Side-chain swaps in a minibinder against Nocardia EspC

The target is the excreted virulence factor EspC (type VII ESX diderm) from Nocardia.

Target sequence: MVDGAQPAAQLQVNPQALQTFANNLGAEAGLIRGLNIGNGFNPAVSALRGTPFGNSAGRATDLTNQCLQRIADRLEKVAQSTRTAAGAYEVAENDFAARLRTIALELP

Starting binder sequence: MLKEIKKIFKELLELAETNPDIQFAEIIQDGAKTSPDPKVAKKGFSPAFKVLKKIKKKLKKFKKEFEKIEKKMKKKAKKKKKKKKK

Predicted structure:
């Protein structure tokens, strides 16, 4: 019986897709964690010196950097959870392949 | 497990889009328009806001990519279920 054959590569190996996605998330978390928006806001703090907004610009800088650290932390949690999921699916996929080999050996 | 990842991703986007700390920085930028030199003040904020905008766009792209992966995995699970029931 002719089945619609798909190459194994076209079945998108979901553990590898999750692994690649997790790697991308971890890399982005590292980039965000290394950011210091304080350098970006410092020219604004200087330009606002002598106005009511000078101290508020400094506070905005600190709060924004804290928010970026929280974003990086949560993105790292997503990356770790995705890595764990990828590992679980890889084990399940390997078990499935082993069952198929057993069935093939039992067929005439 | 994918459900927990989805929840954390939703919280991450909410943090990036509705965070009061980022909103405070935007309010300060708007207030700087009334300063004696609003062009210099605006130029001082611009590089930092460009970085924040890029981060927000990247997070949205990551969420869309995760949703595509989740969809493909649900399709694969349904096919596996149909083979079992045969």
């Amino acid at each position: 019986m002719v089945d619609g054959a798909q190459p194994a590569a076209q079945l998108q190996v979901n553990p590898q897709a999750l692994q690649t996605f997790a790697n991308n998330l971890g890399a982005e978390a590292g980039l965000i964690r290394g950011l210091n928006i304080g350098n970006g806001f410092n020219p604004a703090v200087s330009a606002l010196r002598g106005t009511p907004f000078g101290n508020s610009a400094g506070r905005a800088t600190d709060l924004t950097n804290q928010c970026l650290q929280r974003i990086a932390d949560r993105l790292e949690k997503v990356a770790q959870s995705t890595r764990t999921a990828a590992g679980a699916y890889e084990v399940a996929e390997n078990d499935f392949a082993a069952r198929l080999r057993t069935i093939a050996l039992e067929l005439p | 497990m994918l459900k927990e990842i989805k929840k954390i991703f939703k919280e991450l986007l909410e943090l990036a889009e509705t965070n009061p700390d980022i909103q405070f920085a935007e309010i300060i930028q708007d207030g700087a328009k009334t300063s004696p030199d609003p062009k210099v003040a605006k130029k001082g904020f611009s590089p930092a806001f460009k970085v924040l905008k890029k981060i927000k766009k990247k997070l949205k792209k990551f969420k869309k990519e995760f949703e595509k992966i989740e969809k493909k995995m649900k399709k694969k699970a349904k096919k596996k279920k149909k083979k079992k029931k045969k």

All structures here are computer predictions, and each outcome is calculated from the modelled interface rather than measured.

1. Problem: In the starting binder, Asn19 rests against target Cys67, and Gly31 only grazes target Phe53. What does N19D/G31L do? Solution: The candidate is predicted to bind more tightly and becomes the best design so far. Asp19 forms a salt bridge with target Arg70, while Leu31 lies against target Phe53 and Ser56. Both charge pairing and added nonpolar contact plausibly help, though their shares cannot be separated.

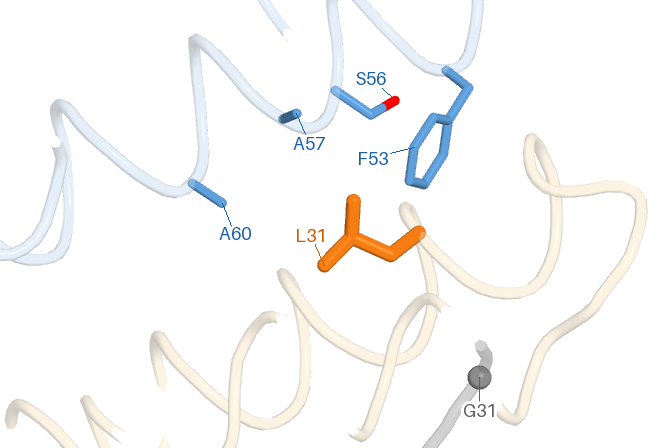
G31L is shown with the old binder overlaid on the new pose, the old side chain in gray, the new one in orange, and target Phe53, Ser56, Ala57 and Ala60 in blue. Each close-up shows one of several predicted models, with close polar atoms joined by dashes; only those that persist from model to model count as bonds in the text.

2. Problem: Binder Ile27 touches target Ala60 and Leu63, and Leu31 meets target Phe53 and Ser56. On the binder's second helix, Phe62 contacts target Phe21, Leu25 and Glu28, and Ile69 contacts target Ala17, Leu18 and Phe21. How does I27Y/L31V/F62Q/I69V fare? Solution: It is predicted to bind far more weakly and is dropped. No reliable binding arrangement emerges, so contacts cannot show which swap is responsible.

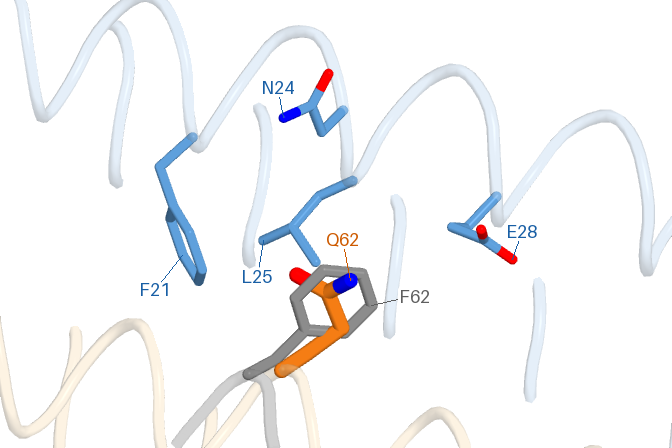
F62Q is shown with target Phe21, Asn24, Leu25 and Glu28.

3. Problem: Binder Leu12 sits against target Ile71, Arg74 and Leu75. Binder Pro20 brushes target Cys67, and Ala48 brushes target Ile37 and Thr64. What follows from L12I/P20T/A48G? Solution: This candidate is predicted to bind more weakly and is set aside. Ile12 keeps only target Arg74, while Thr20 and Gly48 remain marginal. Isoleucine branches nearer the backbone than leucine and may fit the nonpolar patch less well; glycine may also loosen the second helix.

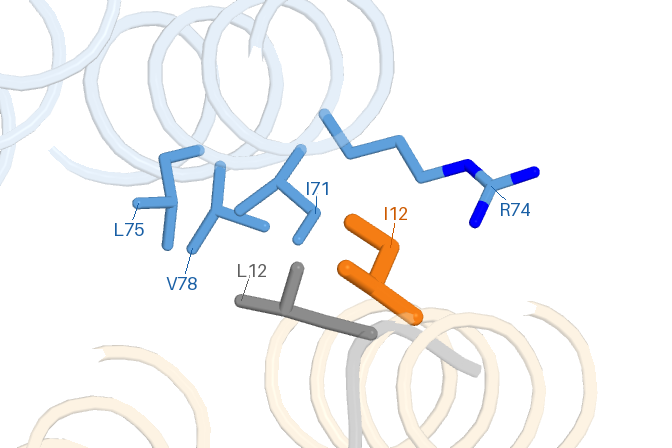
L12I appears with target Ile71, Arg74, Leu75 and Val78.

4. Problem: Binder Ile55 touches target Ile32, Lys58 forms a salt bridge with target Glu28, and Ile69 covers target Ala17, Leu18 and Phe21. What is the effect of I55V/K58I/I69H? Solution: Predicted to bind far more weakly, the candidate is discarded. Its placement is too uncertain to assign contacts. Removing a charge pair and putting polar histidine at a nonpolar patch are both possible causes.

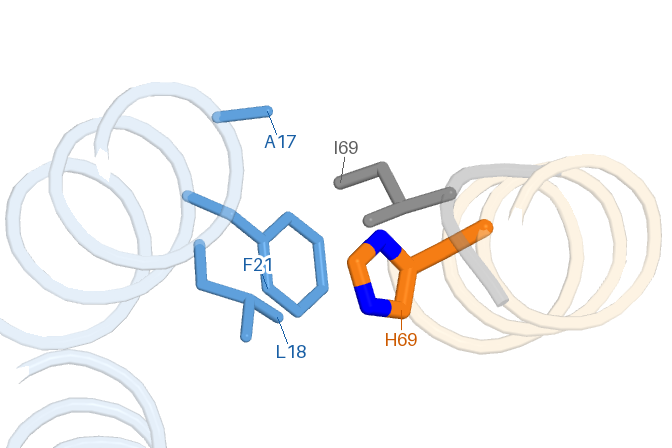
I69H is overlaid on the earlier design's pose, with target Ala17, Leu18 and Phe21.

5. Problem: Binder Leu2 skims target Tyr89, Phe24 touches target Thr64, Leu31 meets target Phe53 and Ser56, and Phe66 meets target Leu18 and Phe21. How does L2A/F24M/L31I/F66L compare? Solution: It is predicted to bind more weakly, so the best design so far stands. The binder shifts, Ala2 and Met24 have no stable partners, Ile31 moves to target Ala60, and Leu66 only grazes target Leu18. Binder Ile5 and Phe9 also lose contacts. Giving up several large nonpolar side chains probably loosens the fit.

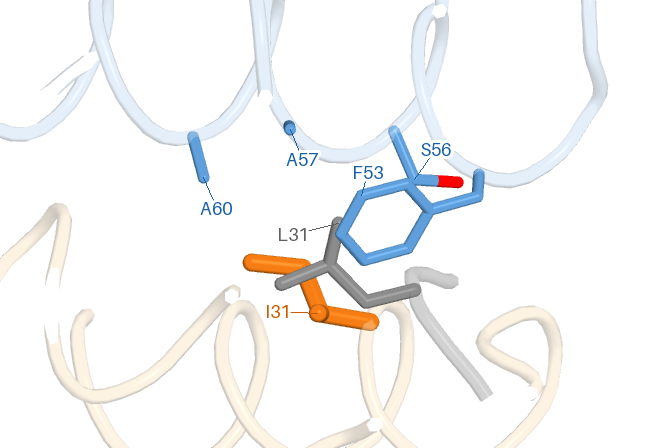
L31I is shown with target Phe53, Ser56, Ala57 and Ala60.

6. Problem: Met1, at the binder's tip, touches target Ala85 and Ala88, and binder Glu65 lies against target Phe21. What happens with M1F/E65K? Solution: The pair yields a candidate predicted to bind more weakly, and neither swap is kept. Phe1 retains only target Ala85, Lys65 still meets target Phe21, and binder Lys72 gains target Val13. A rigid ring may follow the alanine surface less well than flexible methionine, but the charge reversal could also matter.

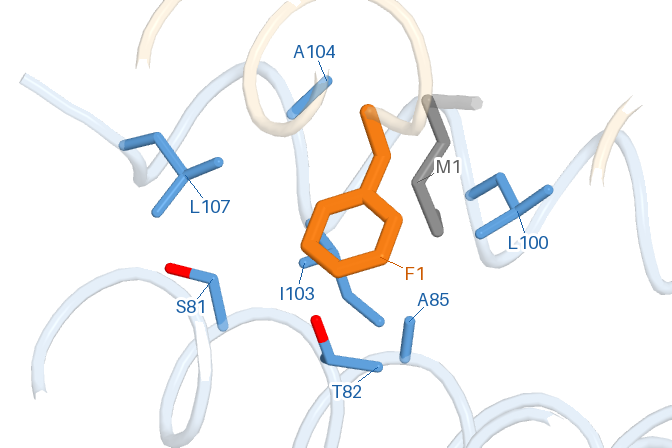
M1F appears among target residues including Ser81, Thr82 and Ala85.

7. Problem: Binder Leu15 contacts target Arg70 and Ile71, Val40 has no stable partner, and Met73 contacts target Asn14, Leu18 and Tyr89. What does L15F/V40L/M73F do? Solution: This candidate is predicted to bind more tightly, and all three swaps carry forward. Both rings keep the old contacts, with Phe15 adding target Arg74 and Phe73 adding target Val13. Leu40 skims target Phe53, and binder Leu2 gains target Leu18. The broader aromatic side chains likely cover these surfaces more fully.

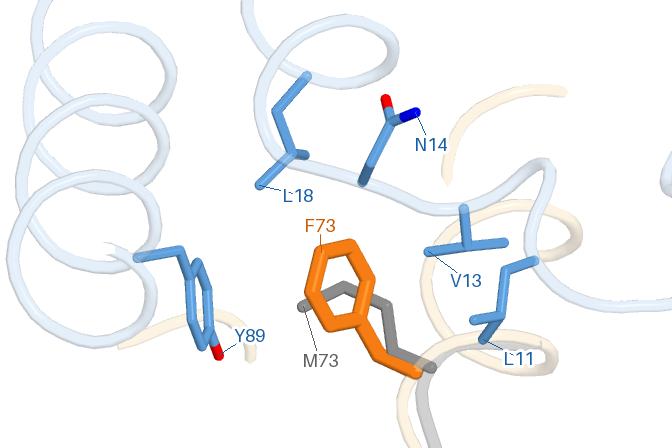
M73F is shown with target Leu11, Val13, Asn14, Leu18 and Tyr89.

8. Problem: Binder Ile5 rests on target Ser81 and Thr82, and Leu31 now touches target Phe41, Phe53, Ser56 and Ala57. How does I5N/L31Q fare? Solution: It is predicted to bind more weakly and is dropped. The binder shifts, with Asn5 touching target Val78 and hydrogen bonding to target Ser81 and Thr82, while Gln31 hardly reaches target Phe53. Amides must shed water to be buried, so the new bonds probably fail to repay the lost nonpolar contact.

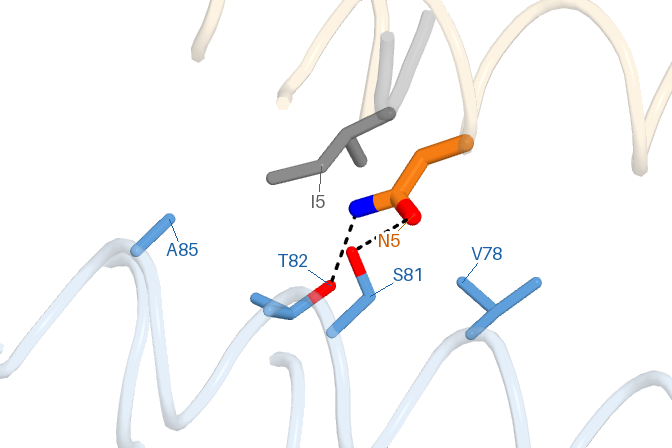
I5N appears with target Val78, Ser81, Thr82 and Ala85.

9. Problem: Binder Leu31 contacts target Phe41, Phe53, Ser56 and Ala57, while Gly44, on the binder's second helix, grazes target Gly40 and Phe41. What follows from L31V/G44V? Solution: The result is predicted to bind more tightly and becomes the best design so far. Val31 keeps target Phe53 and Ser56, Val44 reaches target Val45, Phe53 and Ala57, and binder Pro36 also meets target Phe53. The two valines may enclose that ring better by approaching from both helices.

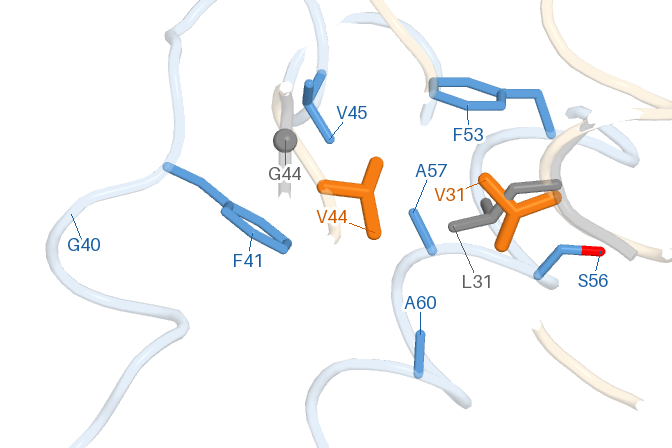
L31V/G44V is shown with target residues including Phe41, Val45, Phe53, Ser56 and Ala57.

10. Problem: Binder Ile27 spans target Ser56, Arg59, Ala60 and Leu63, and Thr34 touches target Pro52 and Phe53. What is the effect of I27S/T34N? Solution: The candidate is predicted to bind far more weakly and is discarded. Neither new residue holds a stable contact, and binder Ala16, Gln23 and Phe24 lose contacts, although binder Asp21 gains a salt bridge with target Arg70. Small, polar serine probably cannot fill the space isoleucine occupies, but this pair does not isolate that swap.

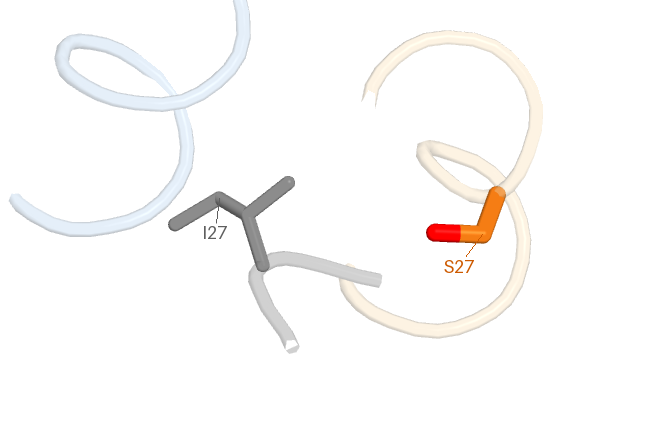
I27S is shown with the old binder overlaid on the new pose.

11. Problem: Binder Ile8 touches target Val78, and Leu52 skims target Leu68 and Ile71. Binder Phe62 covers target Phe21, Asn24, Leu25 and Glu28, and Lys76 hydrogen bonds to the backbone of target Gln10. How does I8Q/L52F/F62D/K76A compare? Solution: It is predicted to bind more tightly, and all four swaps are kept. Gln8 hydrogen bonds to target Ser81, and Phe52 settles against target Thr64, Cys67, Leu68 and Ile71. Asp62 keeps target Leu25 but sits near the like charge of target Glu28, and Ala76 has no stable partner. Gains at binder positions 8 and 52 plausibly outweigh costs at the other two.

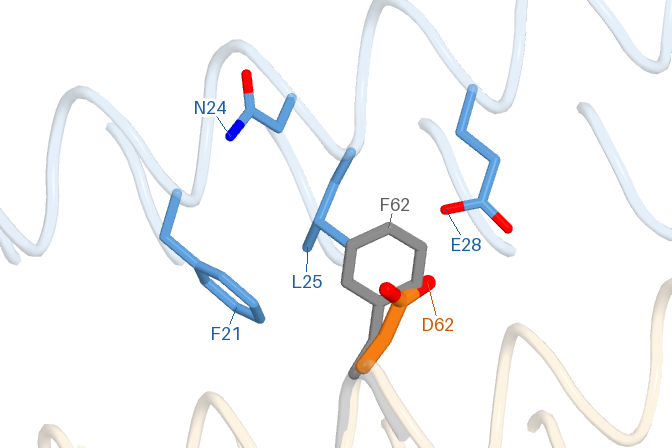
F62D appears with target Phe21, Asn24, Leu25 and Glu28.

12. Problem: Binder Val31 meets target Phe53 and Ser56, and Thr34 meets target Pro52 and Phe53. What happens with V31L/T34N? Solution: This candidate is predicted to bind more weakly and is set aside. Leu31 adds target Ala57 and Asn34 adds a hydrogen bond to target Ser56, but binder Gln23, Pro36 and Ala48 lose contacts. With binder Val44 now present, the larger leucine may crowd this patch.

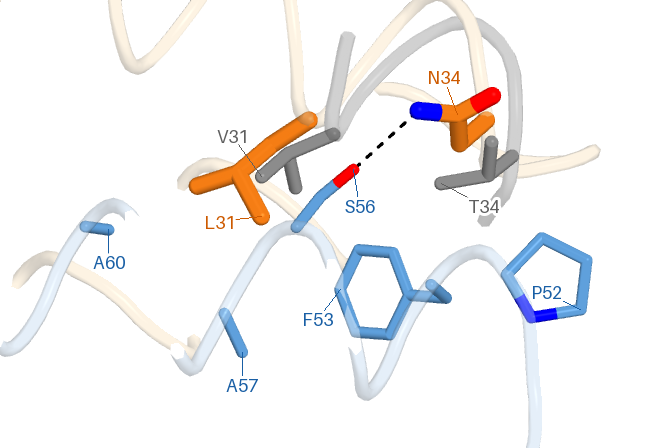
V31L/T34N is shown with target Pro52, Phe53, Ser56, Ala57 and Ala60.

13. Problem: Binder Thr34 rests on target Pro52 and Phe53, and binder Ala41 brushes the same ring. What does T34N/A41V do? Solution: Predicted binding is about the same, and the best design so far stays. Asn34 keeps both contacts and hydrogen bonds to target Ser56 and the backbone of target Pro52, while Val41 has no stable partner. The new bonds may simply replace bonds to water.

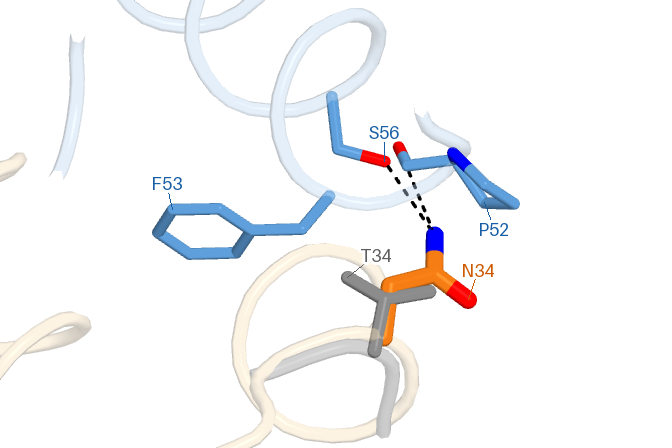
T34N appears with target Pro52, Phe53 and Ser56.

14. Problem: Binder Ala41 grazes target Phe53, and Ala48 touches target Thr64. How does A41V/A48I fare? Solution: It is predicted to bind about as tightly as before, and neither swap is kept. Val41 makes no lasting contact, and Ile48 still meets only target Thr64, though binder Val44 picks up target Val45. The extra bulk apparently finds little new surface to cover.

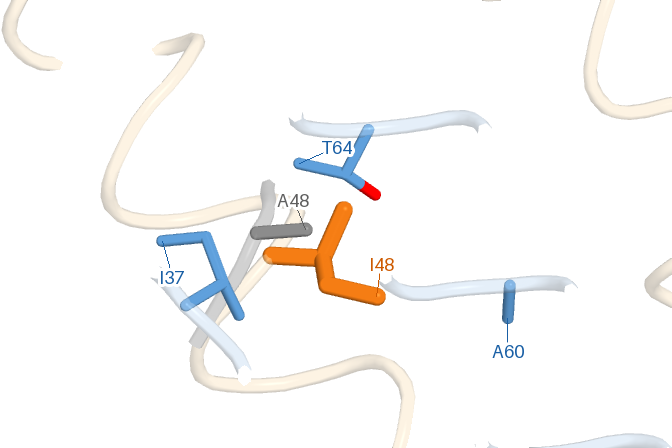
A48I is shown with target Ile37, Ala60 and Thr64.

15. Problem: Binder Leu2 touches target Leu18 and Tyr89, and Ile5 touches target Ser81 and Thr82. Binder Asp19 pairs with target Arg70, and Val44 meets target Phe53 and Ala57. What follows from L2I/I5Y/D19G/V44T? Solution: Predicted to bind far more weakly, the candidate is dropped. Ile2 keeps only target Tyr89, Tyr5 retains the old partners, Gly19 loses the salt bridge, and Thr44 trades target Phe53 for Phe41. The missing charge pair, a glycine within a helix and a hydroxyl at a nonpolar patch may all contribute.

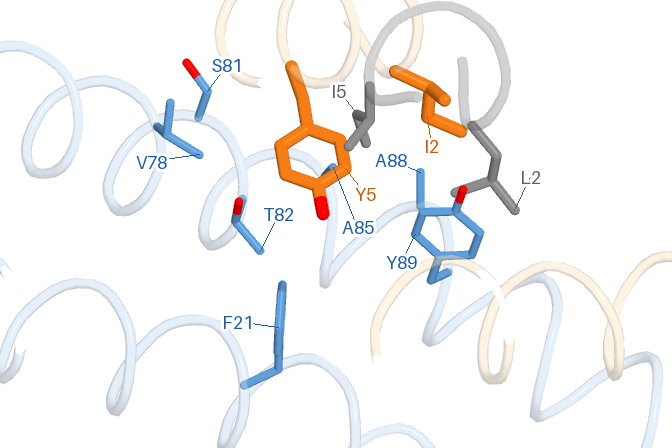
L2I/I5Y is shown with the old binder overlaid on the new pose, among target residues including Ser81, Thr82 and Tyr89.

16. Problem: Binder Thr34 contacts target Pro52 and Phe53, and Lys43 lies against target Asn42. What is the effect of T34N/K43A? Solution: Predicted binding is essentially unchanged, so the swaps are not adopted. Asn34 keeps its neighbours and hydrogen bonds to target Ser56 and the backbone of target Pro52. Ala43 still touches target Asn42, suggesting that lysine's length and charge add little here.

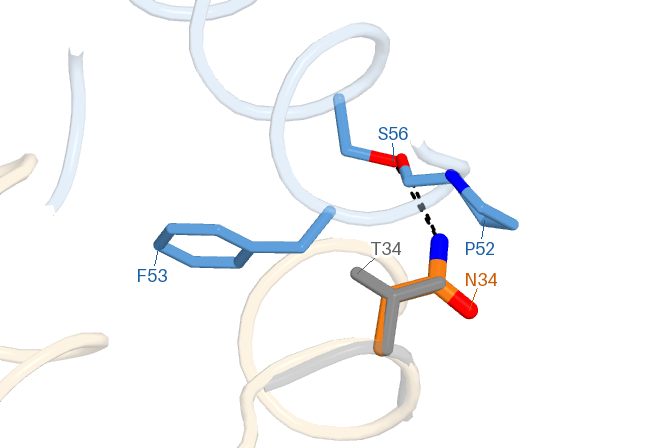
T34N is drawn with target Pro52, Phe53 and Ser56.

17. Problem: Binder Thr34 sits against target Pro52 and Phe53, and Ile55 against target Ile32. How does T34N/I55V compare? Solution: It is predicted to bind about as tightly as the best design so far, which stands. Asn34 adds a hydrogen bond to target Ser56, and the shorter Val55 still reaches target Ile32. T34N now looks neutral in three pairings, which points to I27S and V31L as the likelier causes of the losses in candidates 10 and 12.

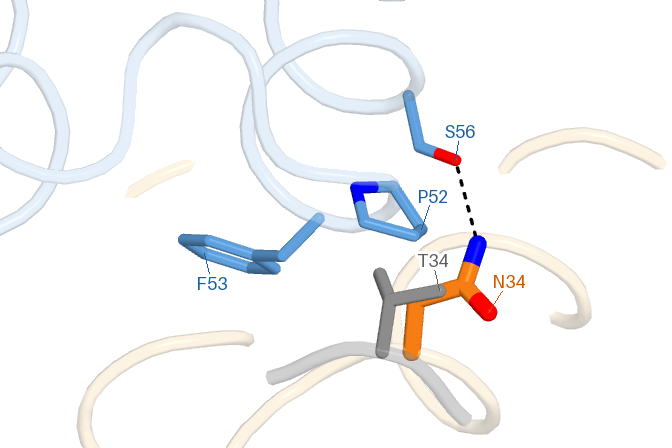
T34N is shown beside target Pro52, Phe53 and Ser56.

The best design overall is candidate 11, which is predicted to bind far more tightly than the starting binder and has a confidently modelled interface. It carries I8Q/L15F/N19D/G31V/V40L/G44V/L52F/F62D/M73F/K76A.

Final binder sequence: MLKEIKKQFKELLEFAETDPDIQFAEIIQDVAKTSPDPKLAKKVFSPAFKVFKKIKKKLKKDKKEFEKIEKKFKKAAKKKKKKKKK

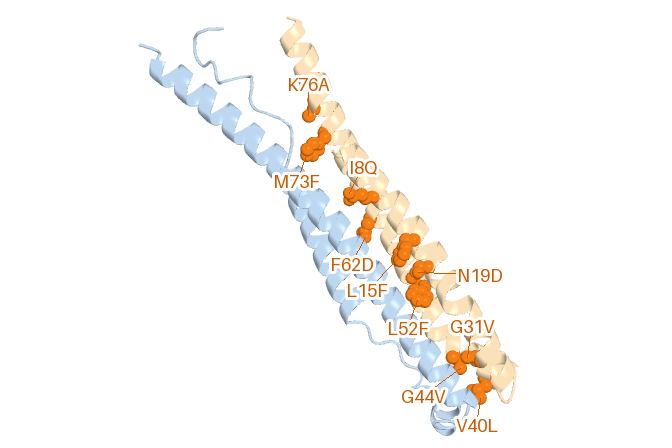
The whole final complex is shown with the target in pale blue, the binder in pale orange, and side chains that differ from the start as orange spheres.

The predictions favor a long, mostly nonpolar face built from both binder helices, although grouped swaps leave each position's share uncertain. Large hydrophobic side chains suit the middle, where binder Leu12, Phe15 and Phe52 cover the target helix from Thr64 to Leu75. At one end, binder Phe9, Phe66, Ile69 and Phe73 cover the patch around target Leu18, Phe21 and Tyr89, with binder Met1 and Ile5 along target Ser81 to Ala88. At the other, aliphatic side chains fit: binder Ile27 by target Ala60 and Leu63, and compact valines at binder positions 31 and 44 around target Phe53. The favored design also pairs binder Asp19, Asp30 and Lys58 with target Arg70, Arg59 and Glu28, respectively, and hydrogen bonds binder Gln8 to target Ser81.

The predictions disfavor candidates that put small or amide polar groups at binder positions 5, 27 or 31, replace binder Leu12 or Ile69, remove the salt bridges at binder positions 19 or 58, or combine binder Leu31 with Val44. Extra hydrogen bonds at binder position 34 and extra bulk at 41 and 48 bring no clear predicted gain.